# Mutating a minibinder against a RES domain-containing protein

The target is a RES domain-containing protein from Actinomycetes.

Target sequence: MTIRYHVTSVLNRESIRRHGLDWSRMGAARGIAGSYQPEQEGCFLAADAWERDWFVGMNNTGGPVDVWEVSGVEDSDLVQSPENFYFRPGVIPTSQIRLVQKDIEPER

Starting binder sequence: QRLRVRLVLKLLPPNQNGIRSVLVGVELYDADTDSDQPLYIRAAKIPAEQATPANLRDIVEEAIRRFRRLQ

Predicted starting complex, target first:
């Protein structure tokens, strides 16, 4: 039973509710790094609460972020980035995600 | 454009094999303004024994290179 997390701008909330975690639909908002240009063609998944909280703290989107809980993703579905974080290529459907924290303000 | 760099480190607890990792954040600021908003952040995760000054310098330099390519 592996639970992972995706942290992203609240501006993506409506799209995620309708379409799931689809990196190609979230380019209108700045990513955690503060760029509109996606780093990878997939959604990054924090492996645990420590990585989750790290990405929340790194928030450079320009506004608040949400935390989505992700289930049903196997290690074999993940791709390692050059930075040694993992992303899921493609779309994670709405049945595998749950909004668990809302409107977390940037710390800076 | 001149950049100011802030390096942020967080040591993680050991994983199931006793291996500790460090989360590394490189924050790039515009050195010519007083803004508290970074221009760019790049995060990386490395084994704790690899968090040497030389490797951290390389991570910073890569973050700067990636930021400039995004411009």
């Amino acid at each position: 039973m592996t639970i992972r997390y995706h942290v992203t701008s609240v501006l993506n909330r409506e799209s995620i509710r309708r379409h799931g975690l689809d990196w190609s639909r979230m380019g209108a908002a700045r990513g955690i790094a503060g760029s509109y240009q996606p780093e990878q063609e997939g959604c990054f998944l924090a492996a645990d609460a420590w990585e989750r909280d790290w990405f929340v703290g790194m928030n450079n989107t320009g506004g608040p972020v949400d935390v989505w809980e992700v289930s049903g993703v196997e290690d074999s579905d993940l791709v390692q980035s050059p930075e040694n974080f993992y992303f899921r290529p493609g779309v994670i459907p709405t049945s595998q995600i749950r909004l668990v924290q809302k409107d977390i303000e940037p710390e800076r | 454009q001149r950049l100011r760099v802030r390096l942020v480190l967080k040591l993680l607890p050991p994983n199931q094999n006793g291996i500790r990792s460090v989360l590394v954040g490189v924050e790039l600021y515009d050195a010519d303004t007083d803004s508290d908003q970074p221009l760019y952040i790049r995060a990386a995760k490395i084994p704790a024994e690899q968090a040497t000054p030389a490797n951290l310098r390389d991570i910073v330099e890569e973050a700067i290179r990636r930021f400039r390519r995004l411009q």

All structures and binding changes described here come from a computational model, not from experiment.

## Round 1: Leu23Val

What happens when Leu23, on the binder's second strand, is shortened to valine?

Prediction: Binding is predicted to be far worse. Leu23 rests against the target's Trp54 and Phe85, whereas the variant cannot be placed on the target reliably. Valine may be too short to reach these aromatic rings. The starting design stays.

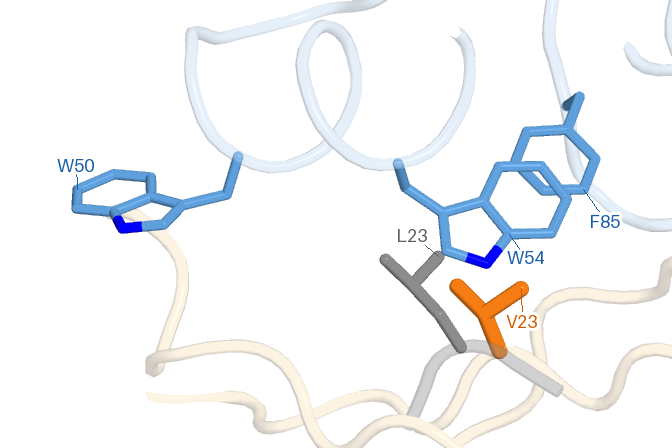
Leu23Val, with the old side chain in gray, the new one in orange, and target Trp50, Trp54 and Phe85 in blue. Here and below, any dashes link polar atoms that lie close in one sampled model; only those that persist from model to model count as bonds in the text.

## Round 2: Ile41Glu, Ala43Ser and Ala44Gly

How does the binder respond to three mutations along its third strand?

Prediction: The calculation strongly disfavors them. Originally, Ile41 pairs its backbone with target Ala33 and contacts target Met58 and Asn60, while Ala43 and Ala44 touch target Phe85 and Glu83, respectively. No dependable bound structure emerges for the variant. Lost nonpolar surface or a more flexible strand could be responsible, and all three mutations are dropped.

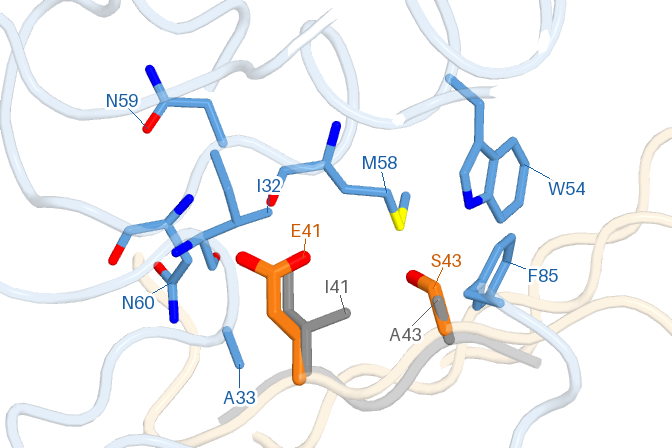
Ile41Glu and Ala43Ser laid onto the earlier design's pose, near target Ala33, Met58, Asn60 and Phe85.

## Round 3: Glu27Asp and Leu70Phe

What follows from a shorter acid on the second strand and an aromatic ring in the helix?

Prediction: The pair is predicted to impair binding. Asp27 keeps the salt bridge that Glu27 makes with target Arg108. Leu70 only grazes target Ser35 and Glu39, and Phe70 finds no lasting partner. These small differences do not explain the result, and neither mutation is kept.

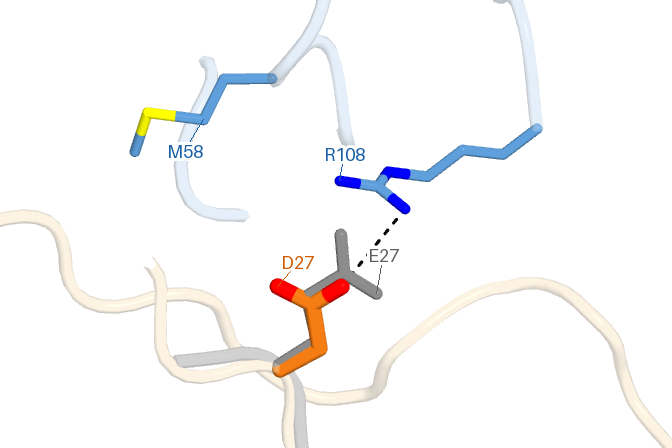
Glu27Asp beside target Met58 and Arg108.

## Round 4: Tyr40Leu

Does it matter whether the binder's third strand carries tyrosine or leucine at position 40?

Prediction: Predicted binding is essentially unchanged. Tyr40 hydrogen-bonds to target Glu39; leucine, lacking a hydroxyl, lies against target Ser35 instead. One contact may roughly offset the other. Tyr40 stays.

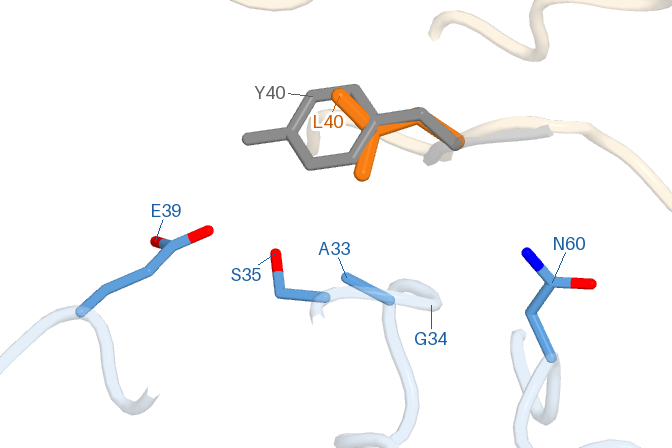
Tyr40Leu near target Ala33, Ser35 and Glu39.

## Round 5: Pro13Phe and Leu23Met

How do phenylalanine in a binder loop and methionine on the second strand fare together?

Prediction: The predicted effect is strongly negative. Phe13 meets target Trp50 as proline does, and Met23 retains leucine's contacts with target Trp54 and Phe85, so the partners offer no explanation. Both new residues are more flexible, which might make them costlier to hold in place. The starting design remains the best so far.

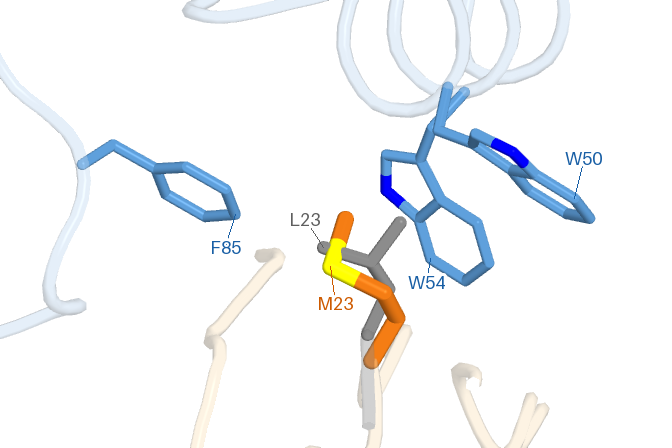
Leu23Met with target Trp50, Trp54 and Phe85.

## Round 6: Ala43His

What does histidine do in place of the small Ala43 on the third strand?

Prediction: This mutation is predicted to improve binding. Alanine reaches only target Phe85. Histidine keeps that contact, adds target Phe55 and Met58, and hydrogen-bonds to target Trp54. Its ring appears to fill room that alanine leaves empty, offering both a flat surface and a polar nitrogen. Elsewhere, binder Glu27 gains contact with target Met58, while binder Ala44 eases away from target Glu83. Ala43His is carried forward.

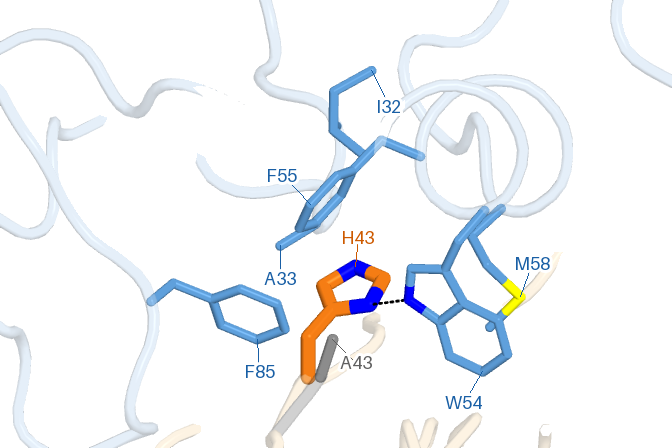
Ala43His among target Trp54, Phe55, Met58 and Phe85.

## Round 7: Leu23Gly and Ile41Val

With His43 in place, what comes of trimming side chains on the second and third strands?

Prediction: The variant is predicted to bind far worse. Before the change, Leu23 contacts target Trp54 and Phe85, and Ile41 contacts target Ala33, Met58 and Asn60; afterward, the binder has no trustworthy placement. Removing the leucine side chain is a plausible cause, given round 1, though Val41 may contribute. Both mutations are discarded.

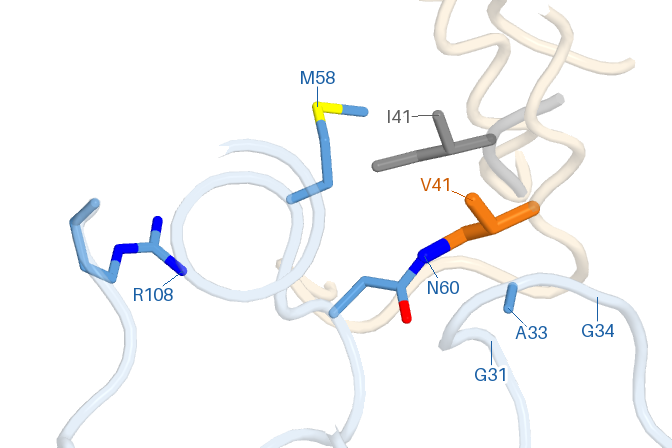
Ile41Val near target Ala33, Met58 and Asn60.

## Round 8: Leu12Gly, Arg42Tyr and Ala44Ile

What is the effect of a loop glycine combined with tyrosine and isoleucine on the third strand?

Prediction: The combination is favored by the calculation. Tyr42 replaces arginine's salt bridge to target Glu83 with a hydrogen bond and still lies against it. Ile44 presses on the same glutamate, which alanine hardly reaches. Gly12 gives up most of leucine's contact with target Trp50, but binder Ser21, Leu23 and Lys45 now meet that ring.

Tyrosine and isoleucine both suit strands, and glycine may let Trp50 settle closer, but the credit cannot be divided. All three join the best design so far.

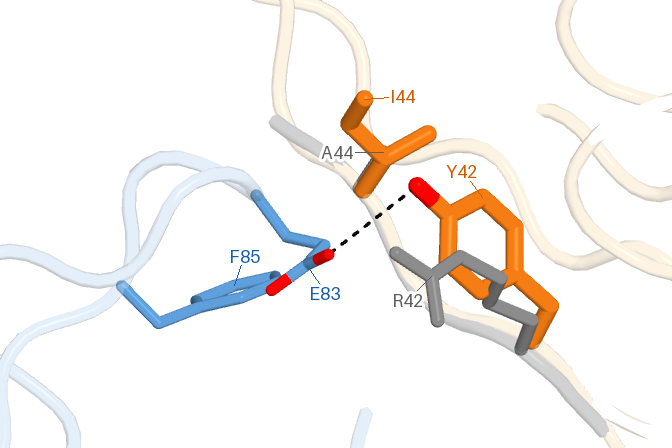
Arg42Tyr and Ala44Ile beside target Glu83 and Phe85.

## Round 9: Pro38Tyr

How does tyrosine compare with proline in the loop before the binder's third strand?

Prediction: It is predicted to impair binding severely. Pro38 contacts target Asn60 and Arg108, and its backbone hydrogen-bonds to Asn60. Tyr38 still touches Asn60 and bonds to the backbone of target Met58, while binder Tyr29 gains a bond to Arg108. However, the hydrogen bonds from binder positions 37 and 38 to Asn60 both disappear. Proline's rigidity probably shapes the loop for those bonds, and Pro38 is retained.

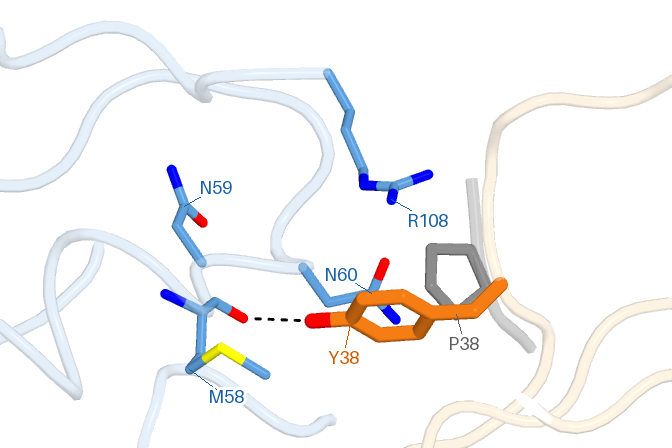
Pro38Tyr with target Met58, Asn60 and Arg108.

## Round 10: Leu23Gln and Ile44Met

What happens with a polar amide on the second strand and methionine on the third?

Prediction: The predicted effect is negative. Gln23 stays against target Trp50 and Trp54 and adds a hydrogen bond to Trp50, but loses leucine's contact with target Phe85. Met44 touches target Glu83 as isoleucine does, while binder Lys45 loses a bond to the backbone of target Asn84. The new hydrogen bond may not repay the cost of burying an amide among aromatic rings. Neither mutation is adopted.

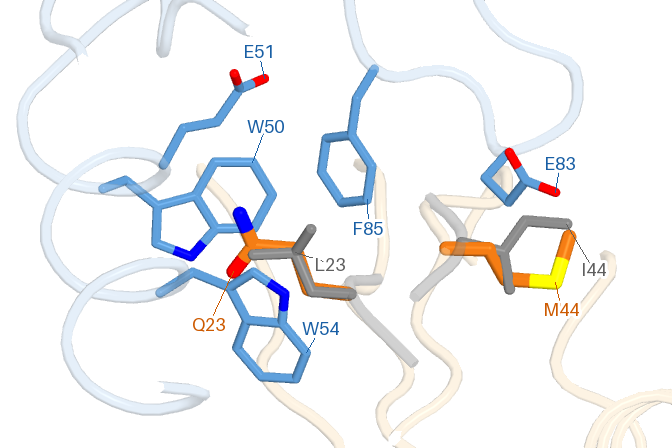
Leu23Gln and Ile44Met with target Trp50, Trp54, Glu83 and Phe85.

## Round 11: Leu11Tyr and Ile41Leu

How does the binder fare with tyrosine on its first strand and an isomer of isoleucine on its third?

Prediction: It is predicted to bind worse. Position 11 only brushes target Trp50 with either residue. Leu41 preserves isoleucine's backbone bond to target Ala33 and its contacts with target Met58 and Asn60, and even adds packing against target Ala33 and Asn59. The contacts do not account for the decline, and the pair is set aside.

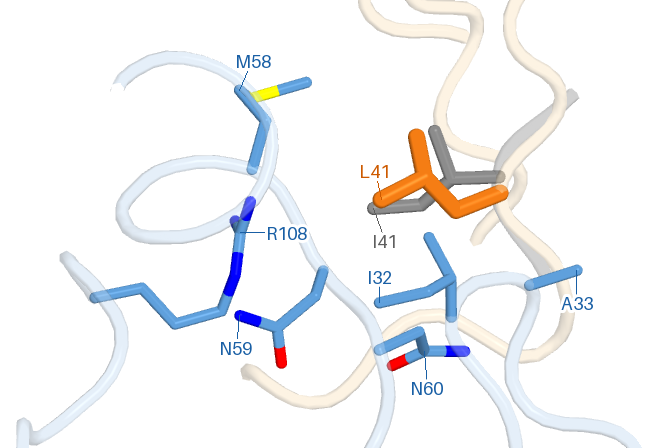
Ile41Leu among target Ala33, Met58, Asn59 and Asn60.

## Round 12: Glu27Trp

What results when the second strand's Glu27 becomes tryptophan?

Prediction: The mutation is heavily disfavored by the calculation. Trp27 still touches target Met58 but cannot form glutamate's salt bridge with target Arg108. Binder Val8 also loses contact with Met58, and binder Tyr40 with target Ala33. The missing charge may matter, as may a bulky ring disturbing its neighbors. Glu27 stays.

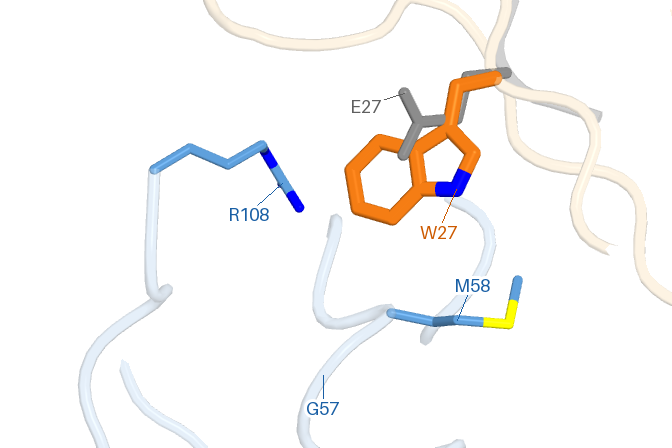
Glu27Trp near target Gly57, Met58 and Arg108.

## Round 13: Gly25Ser, Tyr40Thr and Arg66Lys

What do these mutations, spread over the second strand, third strand and helix, do together?

Prediction: They are predicted to impair binding greatly. Thr40 loses tyrosine's contacts with target Ala33, Ser35 and Glu39, only skimming target Tyr36. Lys66 keeps the positive charge but neither of arginine's salt bridges to target Glu39 and Glu83, perhaps because arginine's broader tip spans them better. Ser25 lacks even glycine's faint contact with target Trp54 and Met58. The whole binder also shifts, making blame hard to assign. None of the three is kept.

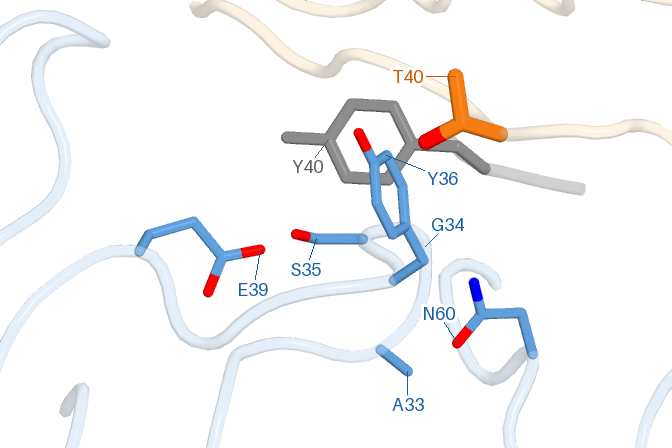
Tyr40Thr beside target Ala33, Ser35, Tyr36 and Glu39.

## Round 14: Gly12Leu, Gln37Asn and Ile41Val

What if loop position 12 returns to leucine while the binder's Gln37 and Ile41 each lose a carbon?

Prediction: Modelled binding becomes far worse. Asn37 loses glutamine's hydrogen bond from the loop to target Asn60. Val41 still touches Asn60, but loses target Met58 and the backbone bond to target Ala33. Leu12, like glycine, scarcely meets target Trp50, and binder Ser21 and Leu23 come away from that ring. Reduced reach at 37 and 41 may be part of the cause. The round 8 design remains the best so far.

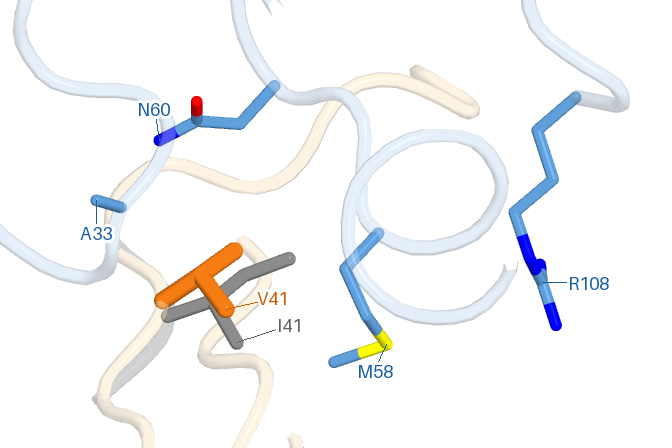
Ile41Val with target Ala33, Met58, Asn60 and Arg108.

## Round 15: Ile44Tyr and Lys45Ser

How do tyrosine and serine perform as neighbors on the third strand?

Prediction: The calculation disfavors them by a wide margin. Ile44 lies against target Glu83. Lys45 forms a salt bridge with target Glu51, hydrogen-bonds to target Glu83 and Asn84, and touches target Trp50 and Phe85. The variant has no reliably modelled binding position. Serine lacks lysine's charge and long hydrocarbon stem, a likely cause, although tyrosine's bulk could also interfere. Both are dropped.

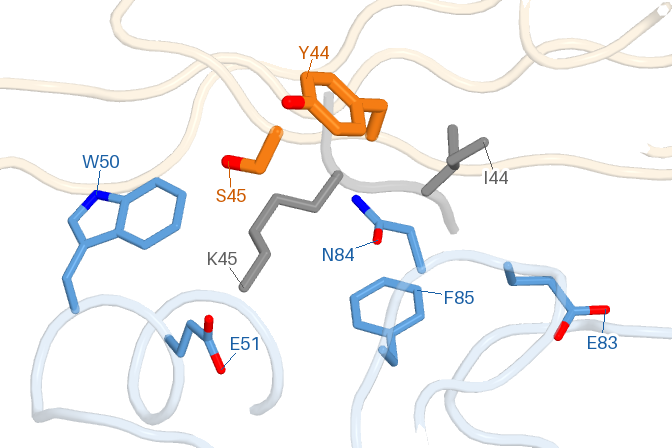
Lys45Ser and Ile44Tyr near target Trp50, Glu51, Glu83, Asn84 and Phe85.

## Round 16: Pro13Phe and Ile41Leu

What happens when these loop and strand mutations, each seen earlier with another partner, are combined?

Prediction: The predicted effect is large and negative. Phe13 has no stable contact to replace proline's with target Trp50. Leu41 still meets target Met58 and Asn60, but its backbone pairs with target Gly34 instead of Ala33. Binder Val8 and Glu27 both lose Met58. Either the loosened loop or the altered pairing could be at fault, and neither mutation is retained.

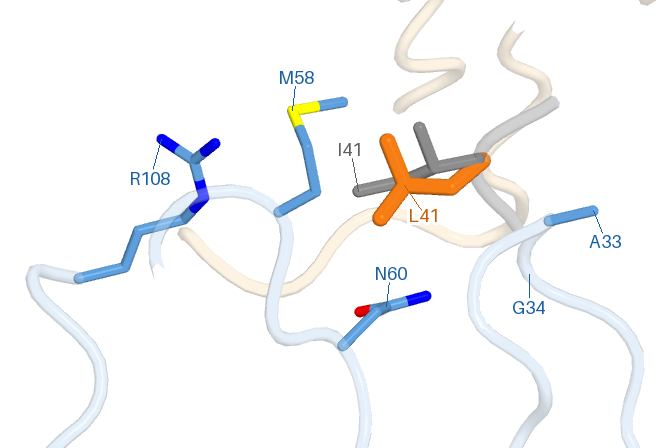
Ile41Leu beside target Ala33, Gly34, Met58 and Asn60.

## Round 17: Lys10Gly and Glu62Lys

What follows from removing a side chain on the first strand and reversing a charge in the helix?

Prediction: The variant is predicted to bind better. Lys10 lies against target Trp50 and Trp54, which Gly10 only grazes, and binder position 62 has no persistent target contact before or after. The contacts therefore leave the gain unexplained. Glycine might relieve crowding, or Lys62 might complement the target's acidic residues from a distance. Both mutations are kept.

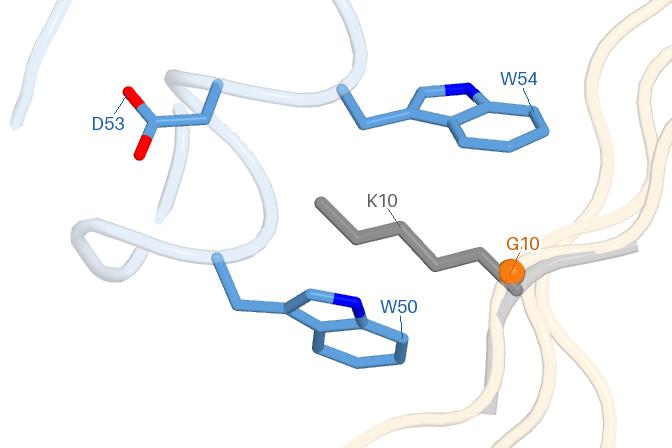
Lys10Gly near target Trp50, Asp53 and Trp54.

## Lys10Gly, Leu12Gly, Arg42Tyr, Ala43His, Ala44Ile and Glu62Lys together

The best design overall carries these mutations from rounds 6, 8 and 17. It is predicted to bind far better than the starting design, and its interface is modelled with confidence.

Final binder sequence: QRLRVRLVLGLGPPNQNGIRSVLVGVELYDADTDSDQPLYIYHIKIPAEQATPANLRDIVEKAIRRFRRLQ

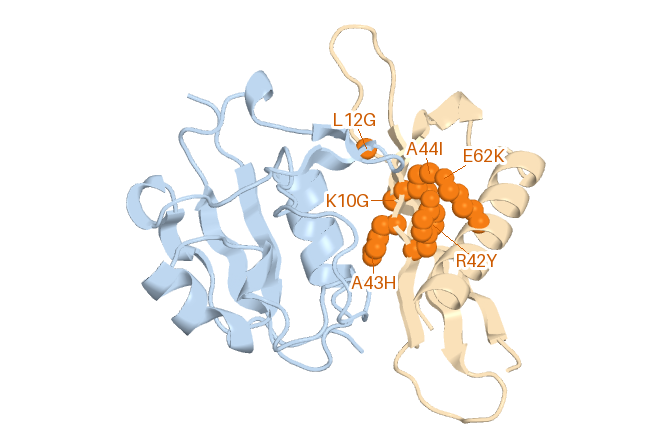
The final complex, with the target in pale blue, the binder in pale orange, and side chains that differ from the start as orange spheres.

## What this target wants from a binder

The predictions favor close, mostly nonpolar coverage of the target's Trp50, Trp54, Phe55, Met58 and Phe85, supplied by binder Val8, Pro13, Leu23 and His43. Histidine at 43, a ring that can also hydrogen-bond, is the only gain traced to a single mutation. Every variant replacing Leu23 is disfavored, though only valine is tested alone.

Along the binder's third strand, the calculation favors Ile41 and Lys45, whose backbones pair with target Ala33 and Glu83, with the long, positive lysine also reaching target Glu51. It prefers binder Gln37 and a rigid Pro38 beside target Asn60, and binder Arg66 between target Glu39 and Glu83. Binder Tyr42, Ile44, Lys62 and the glycines at 10 and 12 are supported only in combination, while position 40 accepts tyrosine or leucine.

The predictions argue against shortening the binder's side chains at 23, 41 or 45, replacing its prolines at 13 or 38, or putting tryptophan at 27. Glutamate is preferred there, although the final model shows it against target Met58 without the earlier salt bridge. Extra contacts alone do not ensure better predicted binding, especially when existing hydrogen bonds are lost in exchange.